The target is a PqqD family peptide modification chaperone from Actinomycetota.

Target sequence: MKTADDRAVEWVDDEAVVLNPETGDLHYLNAQAAIVYALILEHGYEGGLAEARRMFGAEKGFEGQLAELLADMVERGLLVDG

Starting minibinder sequence: MNPAVKKLLELIENAEVNGEVDRKKLREVVNELKRMLESGELSEEEAAYVYLRIHKAGGLSEKERDEIAEEIAEAIKKRRAAKRASQ

All structures and binding outcomes described here are computed predictions, not measurements.

The first mutant, H55R, replaces a histidine in the binder's helix 3 that rests against target Tyr28. Were the binder to take on H55R, the predicted result would be essentially no change in binding. Arginine keeps the Tyr28 contact, suggesting that either side chain can cover this ring. The starting design remains the running best.

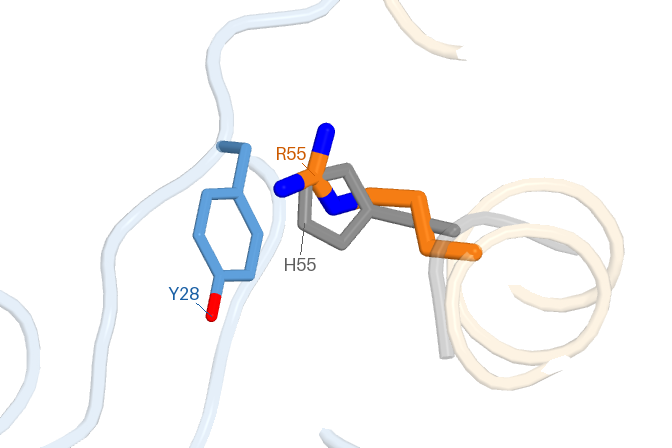
H55R beside target Tyr28, with the old side chain in gray, the new one in orange and target residues in blue. The close-ups each come from a single predicted structure, whose polar contacts are dashed; the text follows the consensus of the predictions, so the two can differ.

Binder Arg80, in helix 4, touches target Pro21 and hydrogen-bonds to the backbone of Pro21 and Glu22. For the R80I variant, the predicted strength of binding grows greatly. Isoleucine gives up the hydrogen bonds but retains Pro21, while binder Ala73 gains target Leu26 and binder Ile76 gains Leu19 and Leu26. A compact nonpolar residue may let the helix settle against these leucines. R80I is carried forward.

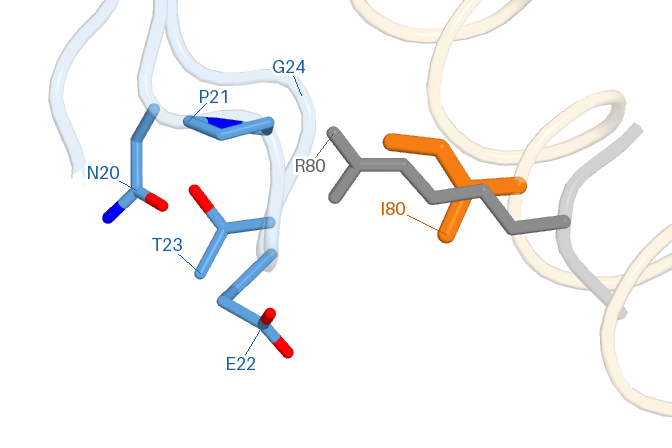
R80I with target residues Asn20 to Gly24.

Binder Tyr49 contacts target Glu10 and Val12, binder Arg53 contacts Val12, and binder Ala73 contacts Leu26. It is Y49Q/R53M/A73R that is being evaluated, and the result is predicted to be a much looser binder than the running best. Gln49 only grazes its former partners, Met53 keeps Val12, and Arg73 meets target Asp25 and hydrogen-bonds to the Leu26 backbone. Binder Ile76 loses Leu26. Poorer nonpolar packing may be responsible, but no single substitution can be blamed.

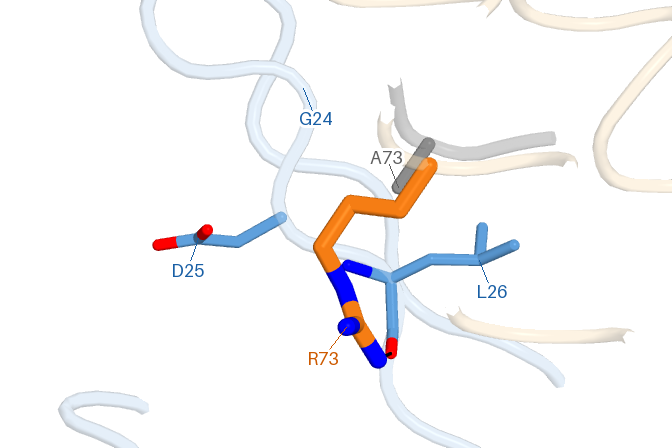
A73R with target Gly24, Asp25 and Leu26.

K56Y replaces a helix 3 lysine that lies against target Val12 and forms salt bridges with Asp13 and Glu15. With K56Y in place, the target is predicted to be engaged far worse than by the running best. Tyrosine touches and hydrogen-bonds to Val12 and Glu15, but both salt bridges disappear, as does another between binder Arg84 and target Glu22. Neutral hydrogen bonds apparently cannot replace a positive charge at this acidic turn.

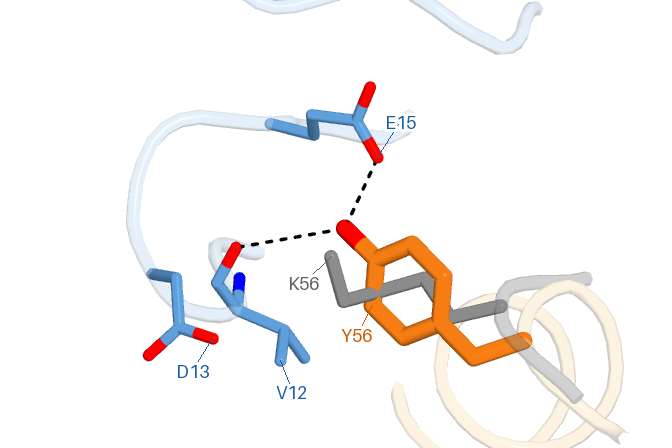
K56Y with target Val12, Asp13 and Glu15.

Binder Leu52, in helix 3, sits against the target's strands, touching Trp11, Val12, Glu15, Ala16, Val17 and Tyr28. Were the binder to take on L52F, the predicted result would be a large loss of binding. Phenylalanine misses Trp11 and Ala16, and binder Arg53 and Lys56 both lose Val12. The rigid ring probably fits less deeply than leucine and displaces its neighbors.

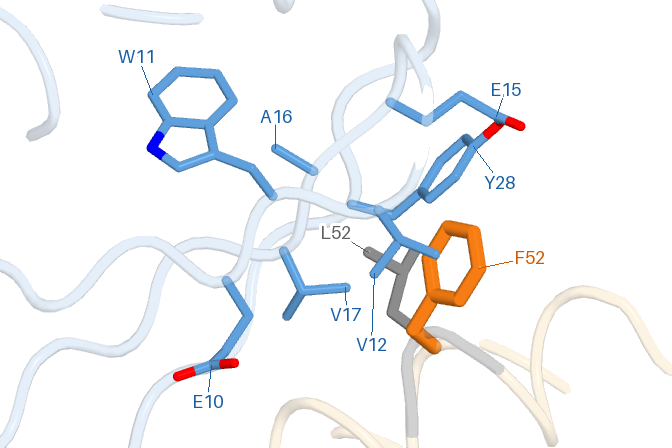
L52F with target Glu10 to Val12, Glu15 to Val17, and Tyr28.

One helical turn earlier, binder Ala48 lightly brushes target Glu10, Val17, Leu19 and Leu26. For the A48T variant, the modelled strength of binding shrinks. Threonine contacts all four more fully, but binder Glu45, Ala73 and Lys77 lose target Leu19, Leu26 and Gly24, respectively. Extra bulk here may prop the surfaces apart.

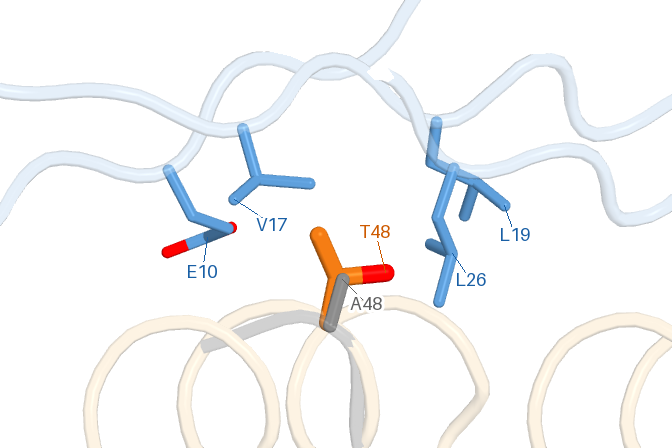
A48T with target Glu10, Val17, Leu19 and Leu26.

Binder Glu45, also in helix 3, leans on target Leu19. It is E45D that is being evaluated, and the mutant is expected to bind more loosely than the running best. The shorter aspartate loses Leu19 and lies near target Glu10, probably trading useful packing for repulsion between like charges.

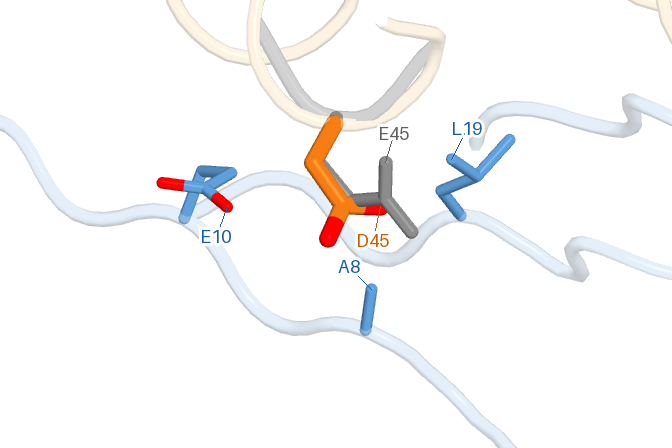
E45D with target Ala8, Glu10 and Leu19.

H55Y again replaces the binder histidine beside target Tyr28. With H55Y in place, the target is predicted to be engaged worse than by the running best. The Tyr28 contact survives, but binder Glu45, Leu52 and Ala73 lose target Leu19, Glu15 and Leu26, respectively. A large, rigid ring may be harder to accommodate than histidine or flexible arginine.

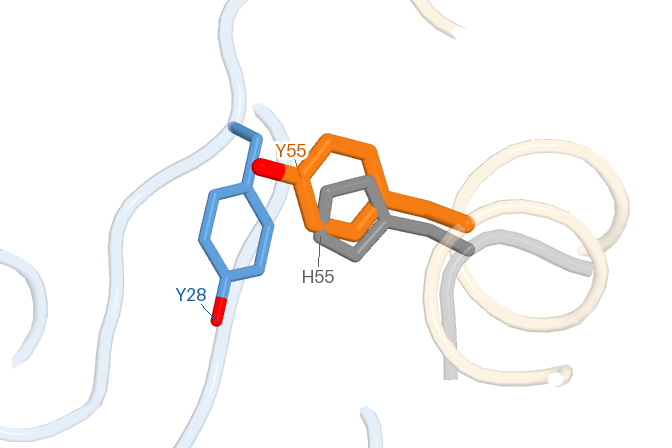
H55Y with target Tyr28.

In the binder's helix 4, Glu70 has no lasting target contact, Ile76 touches target Leu19, Gly24 and Leu26, and Ile80 touches Pro21. Were the binder to take on E70K/I76S/I80K, the predicted result would be a severe loss of binding. The mutant cannot be placed reliably on the target. Removing two nonpolar contact residues is a plausible cause, although the three effects cannot be separated.

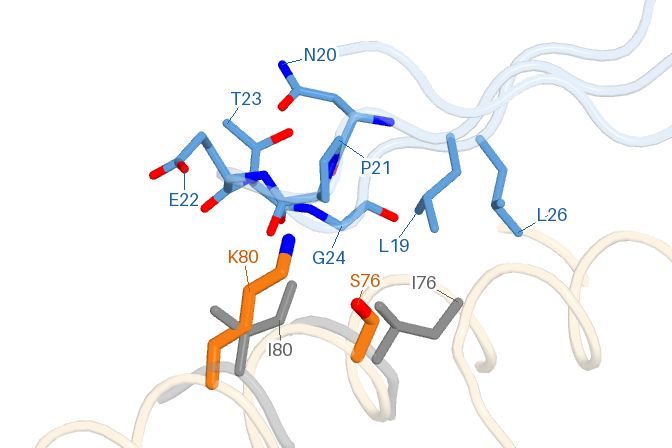
I76S and I80K, laid onto the earlier design's pose, with target Leu19 to Gly24 and Leu26.

Binder Met36, in helix 2, makes no persistent target contact, while binder His55 touches target Tyr28 and binder Ile72, in helix 4, touches Leu26. For the M36F/H55R/I72V variant, the computed strength of binding grows. Phe36 stays off the interface, and Arg55 and Val72 keep the same partners, so the contacts do not explain the gain. H55R alone made little difference, and neither of the others is tested singly. All three join the running best.

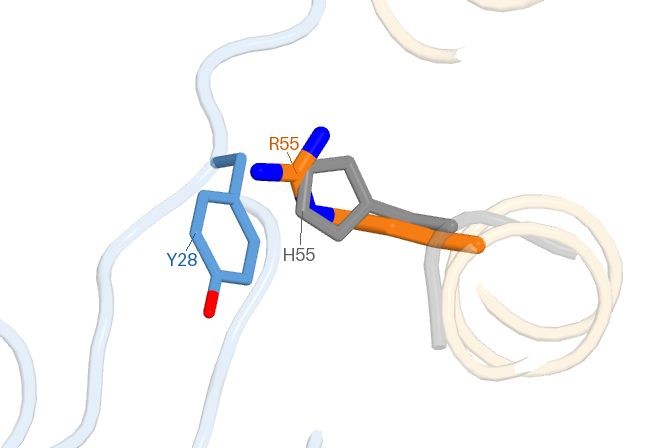
H55R with target Tyr28.

The binder's new Val72 rests on target Leu26. It is V72K that is being evaluated, and the mutant is predicted to bind far more loosely than the running best. No dependable bound arrangement emerges. Isoleucine and valine both suit this position, so the likely problem is a charge pressed against a nonpolar surface.

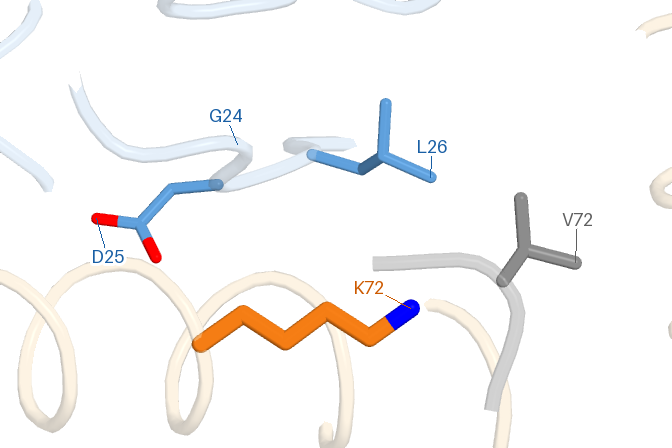
V72K, laid onto the earlier design's pose, with target Gly24, Asp25 and Leu26.

A69I replaces a helix 4 alanine that only just reaches target Leu26. With A69I in place, the target is predicted to be engaged better than by the running best. Isoleucine covers both Leu26 and Tyr28, although binder Tyr51, Ala73 and Ile76 lose Leu26. One well-placed branched side chain seems to outweigh those contacts. A69I is carried forward.

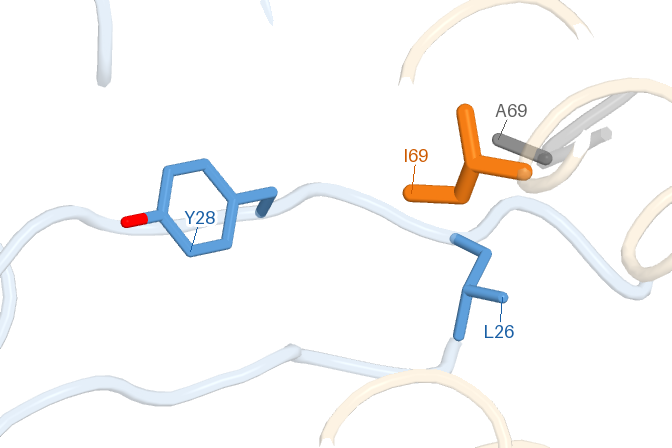
A69I with target Leu26 and Tyr28.

Binder Leu52 now touches target Glu10, Trp11, Val12, Ala16, Val17 and Tyr28. Binder Ile80 skims the target loop from Pro21 to Gly24, and binder Arg84 holds Glu22 by a salt bridge and a backbone hydrogen bond. Were the binder to take on L52F/I80M/R84N, the predicted result would be a large loss of binding. Its position on the target becomes uncertain. L52F was damaging alone and may suffice, though losing the charge at 84 could contribute.

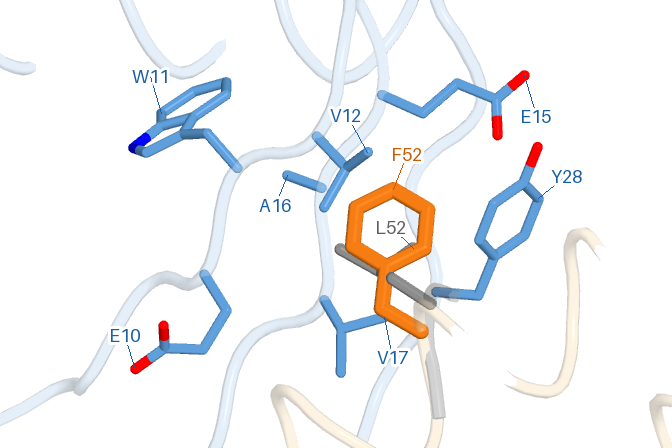
L52F with target Glu10 to Val12, Glu15 to Val17, and Tyr28.

Binder Lys77, in helix 4, lies along target Gly24 and Asp25 and forms a salt bridge with Asp25. For the K77I variant, the predicted strength of binding shrinks sharply. No trustworthy docking is obtained. Isoleucine cannot pair with the aspartate, which suggests that this charge helps anchor the helix.

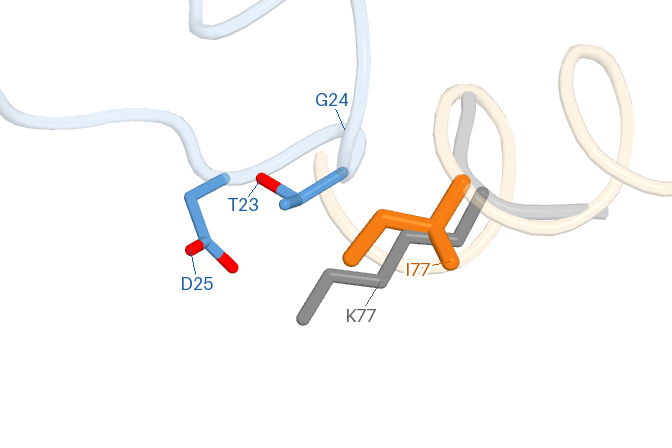
K77I, laid onto the earlier design's pose, with target Thr23, Gly24 and Asp25.

Near the end of helix 4, binder Arg84 pairs with both the charge and the backbone of target Glu22. It is R84K that is being evaluated, and the mutant is expected to bind about as tightly as the running best. Lysine preserves both interactions, and binder Ile80 firms up against target Pro21. Either basic residue appears adequate, and Arg84 is retained.

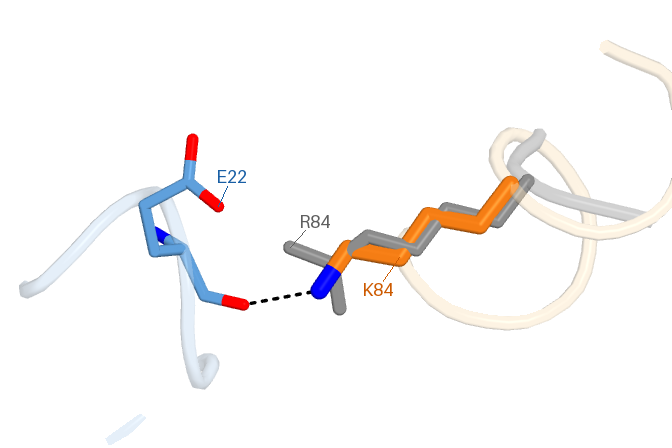
R84K with target Glu22.

E45M replaces the binder glutamate that contacts target Leu19. With E45M in place, the target is predicted to be engaged worse than by the running best. Methionine keeps Leu19 and adds target Ala8, Val9 and Glu10, so the contacts do not account for the decline. Wider contact evidently need not mean a better fit.

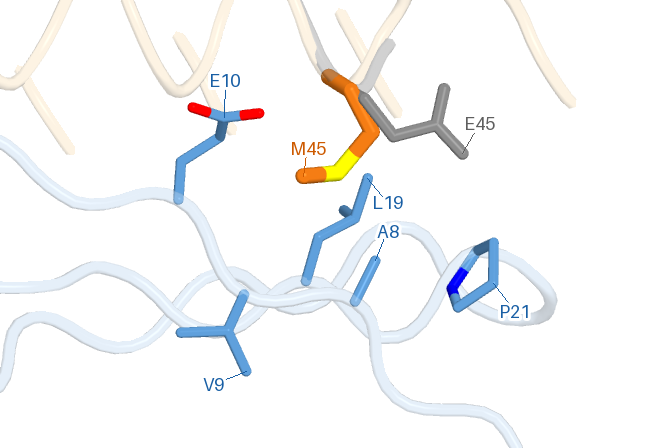
E45M with target Ala8, Val9, Glu10, Leu19 and Pro21.

In helix 3, binder Ala48 grazes target Glu10, Val17 and Leu26, binder Leu52 sits against the strands around Val12 and Val17, and binder Arg55 covers Tyr28. Were the binder to take on A48V/L52F/R55A, the predicted result would be a severe loss of binding. The complex has no well-defined geometry. Crowding at 48 and 52 would agree with the earlier single mutants, but each substitution's share is unknown.

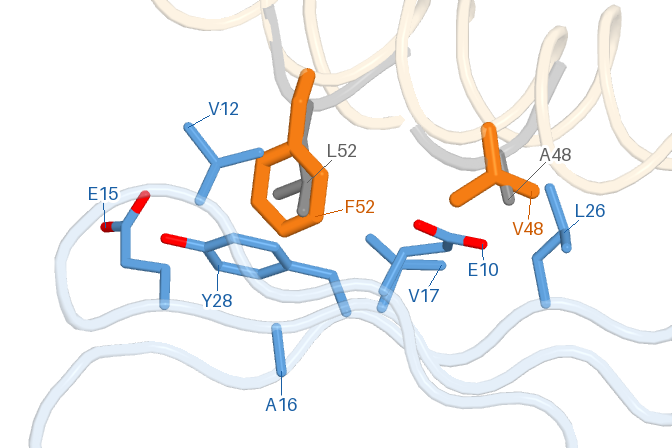
A48V and L52F with target Glu10, Val12, Glu15 to Val17, Leu26 and Tyr28.

The best design overall is therefore M36F/H55R/A69I/I72V/R80I. It has a confidently modelled interface and is predicted to bind far better than the starting design.

Final sequence: MNPAVKKLLELIENAEVNGEVDRKKLREVVNELKRFLESGELSEEEAAYVYLRIRKAGGLSEKERDEIIEEVAEAIKKRIAAKRASQ

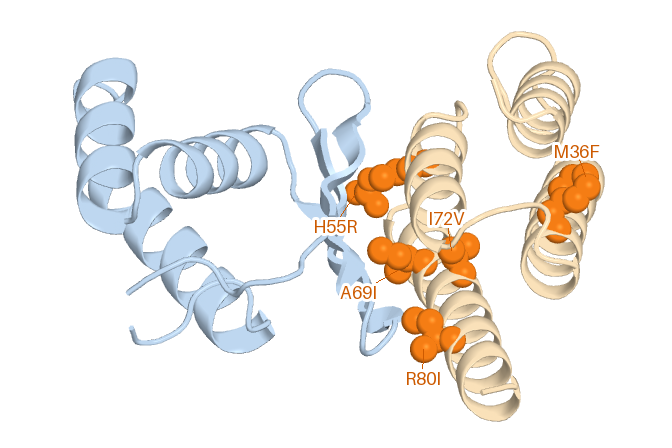
The final complex, with the target in pale blue, the binder in pale orange and side chains that differ from the start as orange spheres.

The predictions favor a binder that lays closely fitted nonpolar side chains from helices 3 and 4 across the target's strands. Binder Leu52 is central, covering target Val12, Val17 and Tyr28, flanked by Tyr49, Tyr51 and Arg53 and by a small alanine at 48. Helix 4 does best with branched aliphatic residues: Ile69 on target Leu26 and Tyr28, Val72 on Leu26, Ile76 on Leu19 and Gly24, and Ile80 near Pro21.

Around this patch, the predictions favor positive charges facing the target's acidic residues: binder Lys56 for Asp13, Lys77 for Asp25, and arginine or lysine at 84 for Glu22. Histidine or arginine suits binder position 55, and glutamate is preferred to aspartate or methionine at 45. They disfavor added bulk at 48, phenylalanine at 52, tyrosine at 55, a charge at 72, and uncharged replacements at 56 or 77, even where the new side chain makes contacts of its own.